User: What chemical problem does this site pose for a binder?

Expert: The target, a tetratrico peptide repeat group 5 domain-containing protein from a Rhodospirillales bacterium, mixes greasy helical surface with charged side chains and an N-terminal loop. A binder has to cover nonpolar groups without stranding charges away from water. All structures and binding effects here are computed, not measured.

User: The target sequence is: MTKLSLKRSSSVGIRKLVASLTDTEPSRDGNDDGLQGGGKPSGLMATAIAYLEKDDFDKAAKLLEVLASENNTQAQLLYAELNFTGRGHPQHFEKALFWALSAFLGGQENAAPLAAKLRRFISADAQNTIIRDLGSVLRKRSMNGDVSAIPQLAAWHFALAEPADLNQAYSWYAVAVALGDSASERERDELLKQLSPSQVKKAQVDAKAIFNRIKSGKG

The starting design, a 68-residue helical minibinder, is: SLEERLIAKALAINREIDRLEAEAARAIKEGQSKRRILQLAKAVADLEVLLDRTQAQIEEEQARQARQ

Modelled complex:
């Protein structure tokens, strides 16, 4: 009897992620390090990569957790992968989903397959709680003036909220642009095409109010 | 035979997964919406579950035939 074996990869894999971080070519028109705008260049990230290359997953996981909590989106994806594979510490699928979704909203779109696969291991109620908790974290960071979190919160309203809240997504992208995140202009303008004139008026009033609260909260 | 039909189904599912993964890669490269990228990833994940189930059915049928 011949066994049918069809192998599927459902995650990016630690080696591929590390390779992409060490082989990124500079862009002539933008950020040449490939990191999210909210992530700072960090020698700690280089140290984490070195641990991963040596298979020292325990030390890598400890450092990546810190970097992920500081909203380094590449660290979030690597930490999600470690929580999914159980390297460096036992598997934790709910943490893996939280950080995979966080990385995805932050521009690590390769996190989407991991997030989708994790759904089979996590109850619908727990998935909803994770999504809600992520939104709460992003809102807190955004209101405290973390400009990198603002487009992530906007993306949360559009891509993860049920139902999608296009008015809120537009408002937060508009705030991000006003605070200097020019990358959000395209997303803001694409959402604008989907809103009625009365929705645009309301969303722009809301964006002004949010902007003012963030600026008065210690610009 | 049942086994042959199940193998054909598994191969068809695998081809559809390949197609959707290519579509997702293209969507990312083209900067399509995050909502669409998540939808494609979900479709792939759902087909992966179906593929696993179909492969288990093939193994069950092969075991049944071996008992005859």

The first trial makes two binder swaps, I28E and R35I. What happens?

Expert: The modelled interaction gets much weaker, with no reliable pose. In the template, meaning the best design so far, I28 on helix 1 rests against target E109. R35 on helix 2 lies on target F158 and A159 and hydrogen-bonds to the F158 backbone. Glutamate could repel E109, and isoleucine cannot make that bond, so either swap may be responsible.

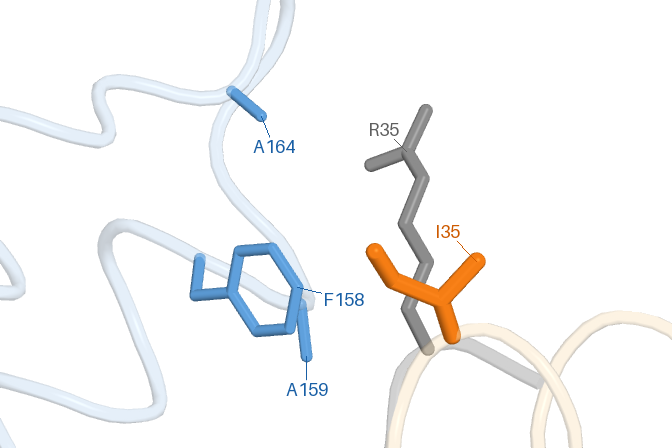
R35I, overlaid on the earlier pose, near target F158 and A159, with the old side chain gray, the new one orange and target residues blue. Dashes in these pictures mark polar contacts in a single prediction; a bond that most other predictions lack is treated as absent in the text.

User: What about E59L, on helix 2?

Expert: Predicted binding is essentially unchanged. Glutamate only grazes target K3, whereas leucine packs against it, but that contact apparently adds little. The template keeps E59.

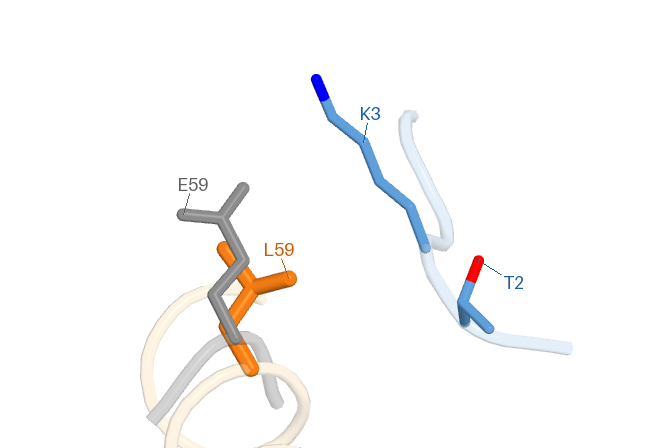
E59L beside target T2 and K3.

User: And E21I with I28N, both on helix 1?

Expert: The modelled interaction weakens. E21 forms a salt bridge with target R8, which isoleucine merely brushes. N28 still touches target E109, while binder L51 loses target L6. The missing charge pair is a plausible cause, though it is not tested alone here.

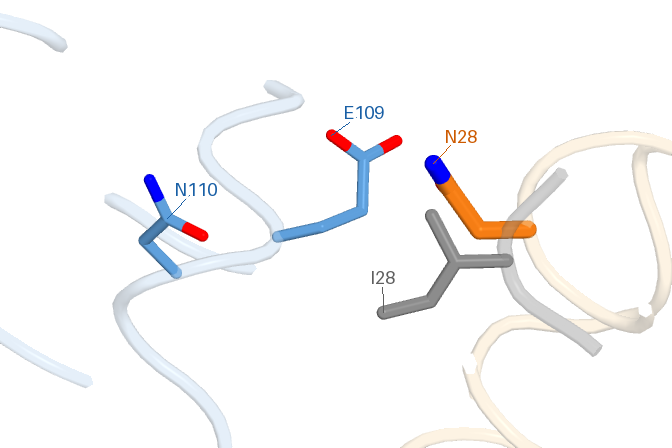
I28N near target E109 and N110.

User: What does E21Y do?

Expert: It makes the modelled interaction far weaker and leaves the pose uncertain. Tyrosine is bulky and neutral, so it cannot replace the salt bridge to target R8. Both replacements at position 21 suggest that an acid belongs there.

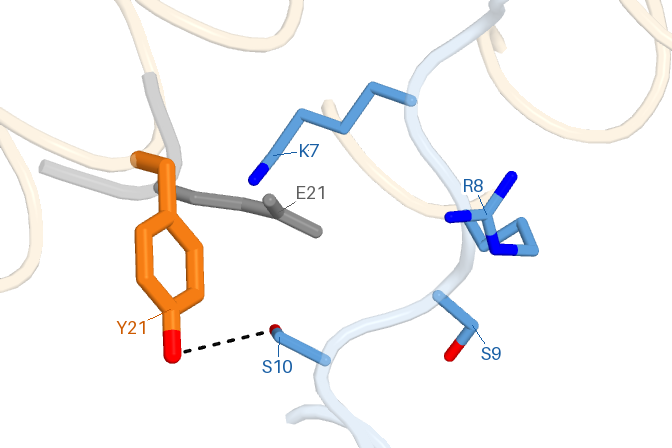
E21Y beside target K7, R8 and S9.

User: How does N14D on helix 1 fare with V49I on helix 2?

Expert: The modelled interaction gets stronger, and both swaps enter the template. D14 keeps asparagine's packing on target L6, and although the hydrogen bond to target R8 drops out, it puts a negative charge near that arginine. I49 packs on target R120 as valine does, with an extra carbon to offer. Either could supply the gain.

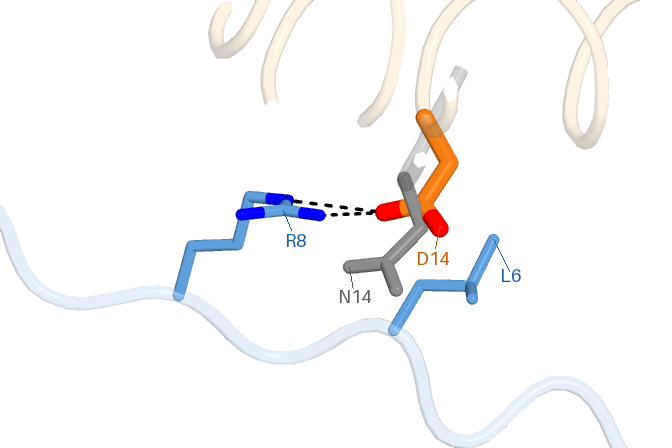
N14D beside target L6 and R8.

User: Next, I17E with K34I?

Expert: A much weaker interaction is predicted, without a dependable pose. I17 has no consistent target contact in this template. K34, early in helix 2, lays its hydrocarbon stem on target F104 and L105 and pairs its charge with target E109. Isoleucine cannot do both jobs, although I17E may also contribute.

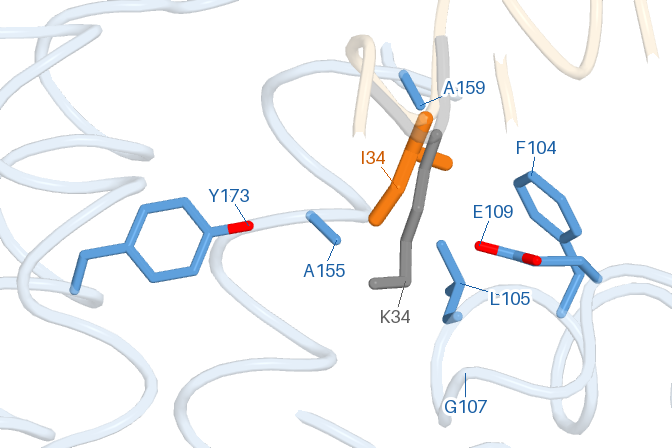
K34I near target F104, L105 and E109.

User: What about A10K and A41L?

Expert: The modelled interaction weakens sharply, and no trustworthy pose emerges. A10 on helix 1 skims target L4 and L6, while A41 on helix 2 sits against target A112. Larger side chains may crowd either spot, especially the alanine-to-alanine fit.

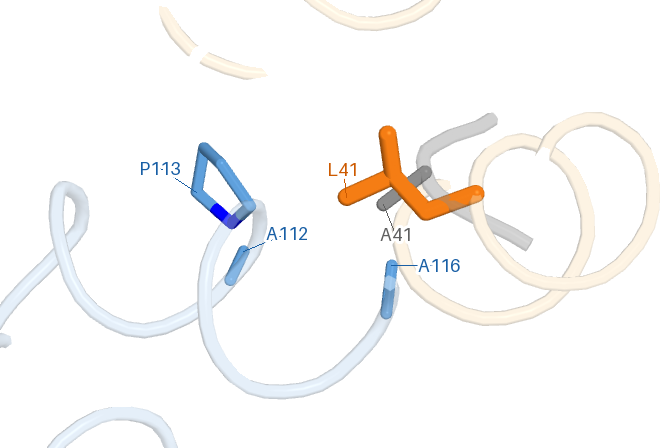
A41L near target A112, P113 and A116.

User: And A45D, midway along helix 2?

Expert: This strengthens the modelled interaction and is carried forward. Aspartate retains alanine's contact with target A116 and adds salt bridges to target R119 and R120. Binder E48 also pairs with R120, and the backbone of binder K42 hydrogen-bonds to R119. An acid between two arginines seems to organize the whole patch.

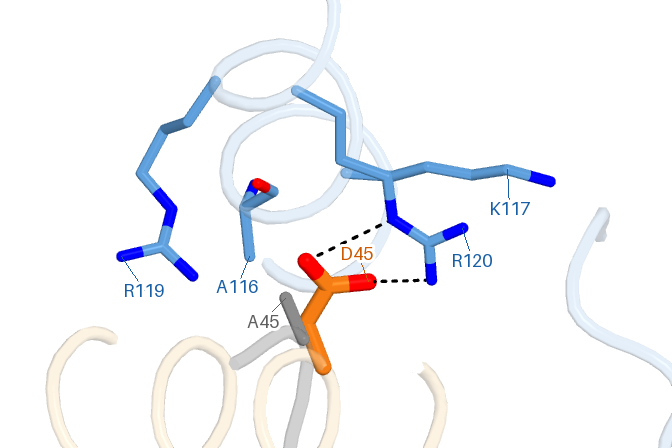
A45D among target A116, R119 and R120.

User: Does A43E, on the same helix, change anything?

Expert: The modelled interaction comes out weaker. Neither residue steadily touches the target, and binder L38 even gains packing on target A112, so the contacts do not explain the loss.

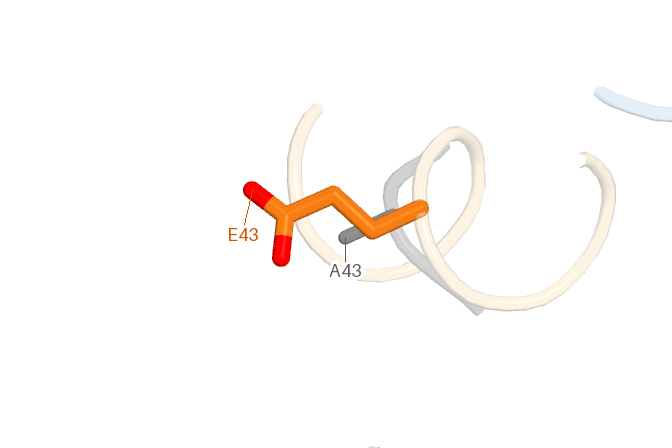
A43E, with no target residue close enough to draw.

User: How about I28V with I58V?

Expert: Together they weaken the modelled interaction. V28 still meets target E109, V58 on helix 2 packs on target L4 where isoleucine hardly reaches it, and binder L38 picks up target A112. These contacts offer no clear reason, and the template keeps both isoleucines.

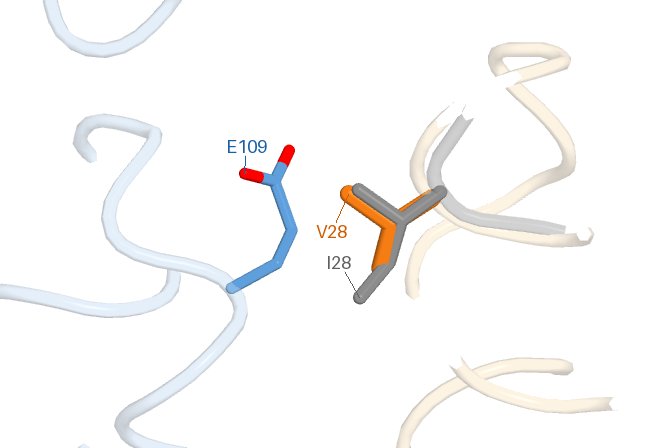
I28V beside target E109.

User: What happens with D46I, on helix 2?

Expert: The modelled interaction becomes far weaker. D46 has a salt bridge to target R119, whereas isoleucine makes no lasting contact. R119 also loses its bonds to binder D45 and the binder K42 backbone, suggesting that D46 holds the arginine in place for its neighbors.

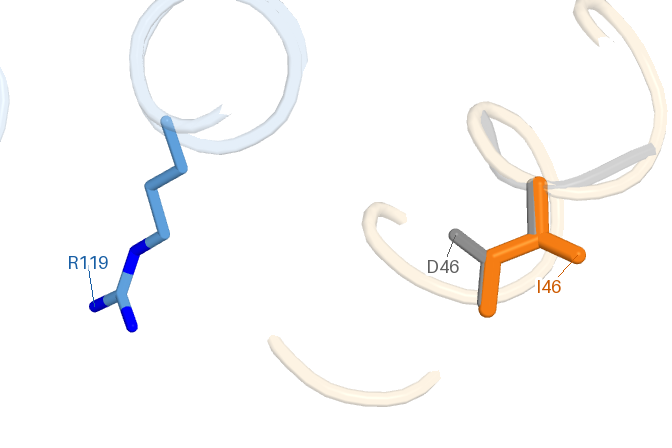
D46I near target R119.

User: And D14R?

Expert: Weaker binding is predicted. In the current template D14 makes a salt bridge with target R8. Arginine keeps the packing on target L6 but loses that bridge and brings like charges together. A new pairing of binder D52 with target K7 apparently does not compensate.

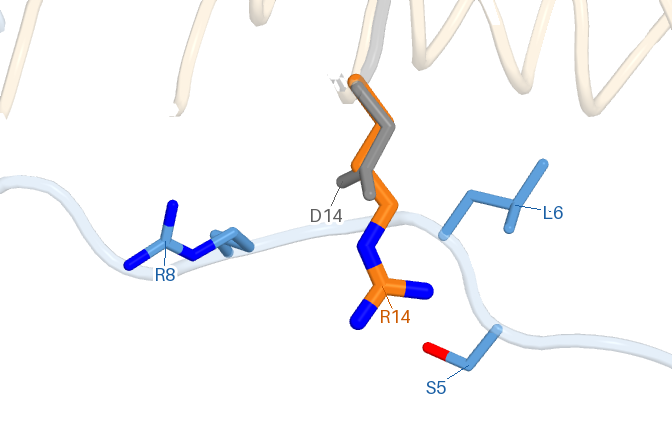
D14R beside target L6 and R8.

User: What comes of R35Y with D46Q?

Expert: The pair greatly weakens the modelled interaction. Y35 touches target A159 but gives up arginine's packing and hydrogen bond at target F158. Neutral Q46 loses target R119, as do binder K42 and D45, and L38 reaching target A112 is no rescue. This resembles D46I, suggesting that position 46 needs its charge, though R35Y may share the blame.

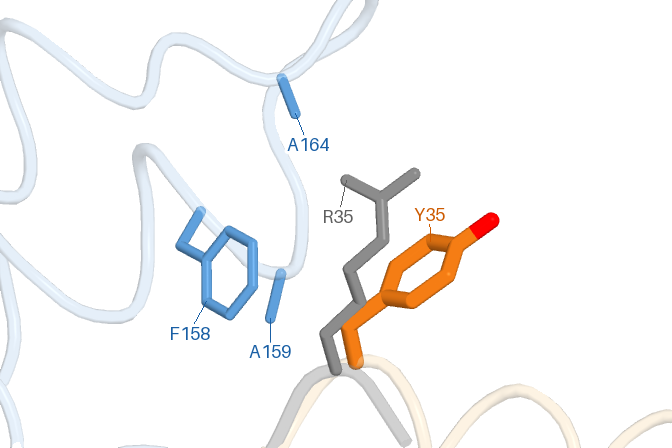
R35Y near target F158 and A159.

User: And D14E with I49A?

Expert: The modelled interaction is much weaker. E14 stays on target L6 but misses the R8 salt bridge despite keeping the charge, and A49 scarcely reaches target R120. Binder K42 and D45 lose target R119, despite gains elsewhere such as a hydrogen bond from binder E48 to target S10. Side-chain length may matter at either position.

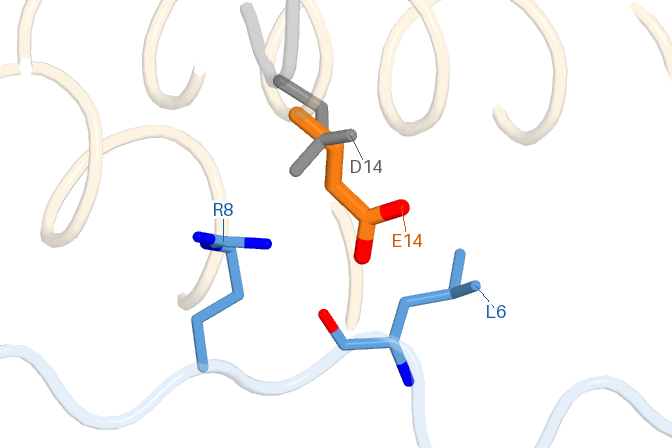
D14E beside target L6 and R8.

User: How do R35K and I49V fare?

Expert: The modelled interaction weakens greatly, and the pose is unresolved. Lysine keeps the charge but lacks the flat guanidinium group that may suit target F158, while valine offers target R120 less surface. Earlier designs dock with V49, which casts suspicion on R35K without isolating it.

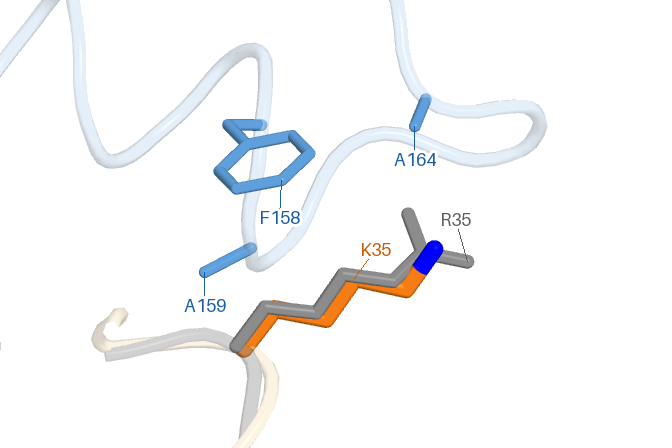
R35K, overlaid on the earlier pose, near target F158 and A159.

User: What about L38F with K42M, both on helix 2?

Expert: A stronger interaction is predicted, and both swaps join the template. L38 packs only on target F104, whereas F38 also reaches L101, A112, A115, A116 and L160, apparently filling a hydrophobic pocket. M42 still packs on target R119, without the backbone hydrogen bond but also without lysine's like charge. Binder Q55 gains a hydrogen bond to the target L6 backbone. The two swaps' shares cannot be separated.

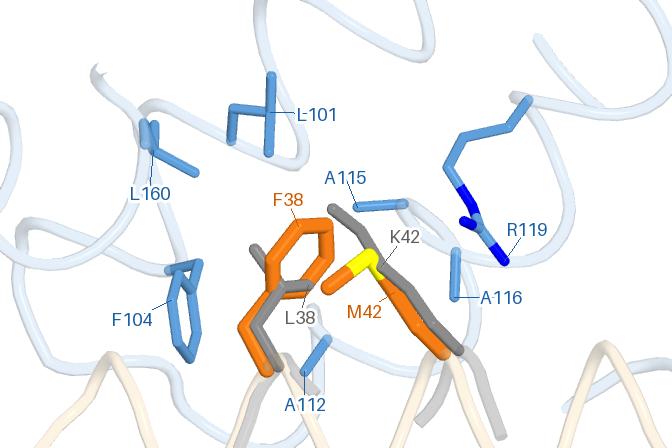
L38F and K42M among target L101, F104, A112, R119 and L160.

User: And F38L with D45V?

Expert: The modelled interaction turns far weaker. Leucine retreats to target F104 alone. V45 packs on target A116, K117 and R120 but cannot form aspartate's salt bridges. Binder D46 shifts from R119 to R120, and binder E48 loses R120. Extra packing by valine and M42 seems a poor exchange for the filled pocket and charge network.

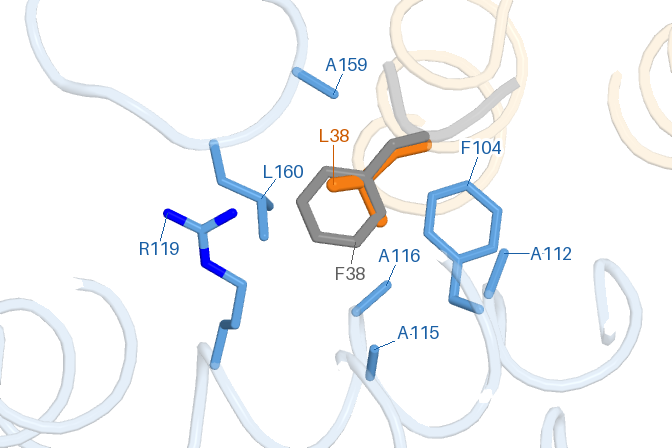
F38L near target F104, A112 and L160.

User: Which design is best overall?

Expert: The one carrying N14D, L38F, K42M, A45D and V49I. Its modelled interaction is far stronger than the starting design's, and its interface is confidently predicted.

Its sequence is: SLEERLIAKALAIDREIDRLEAEAARAIKEGQSKRRIFQLAMAVDDLEILLDRTQAQIEEEQARQARQ

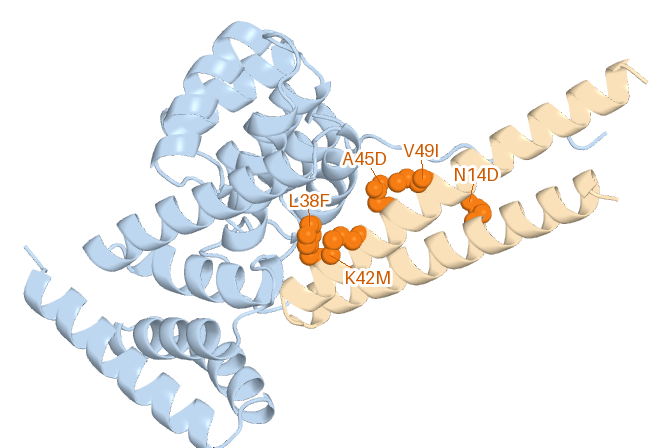
The final complex, with the target pale blue, the binder pale orange and side chains that differ from the start as orange spheres.

User: So what does this target want from a binder?

Expert: The predictions favor acids around its arginines and close nonpolar packing between them. Binder D14, D18 and E21 pair with target R8, while binder D45, D46 and E48 engage target R119 and R120, flanked by nonpolar M42 and I49. Between these patches, the favored design has an aromatic ring at 38 for the pocket by target F104, and small alanine at 41. It also keeps I28 against target E109, K34 spanning target F104 and E109, and R35 on target F158, though the evidence for those and for A41 comes from paired swaps.

The predictions argue against removing the acid at 21 or 46, reversing the charge at 14, or putting glutamate at 43. They also caution against assuming that similar residues are interchangeable, or that an added hydrophobic contact always helps.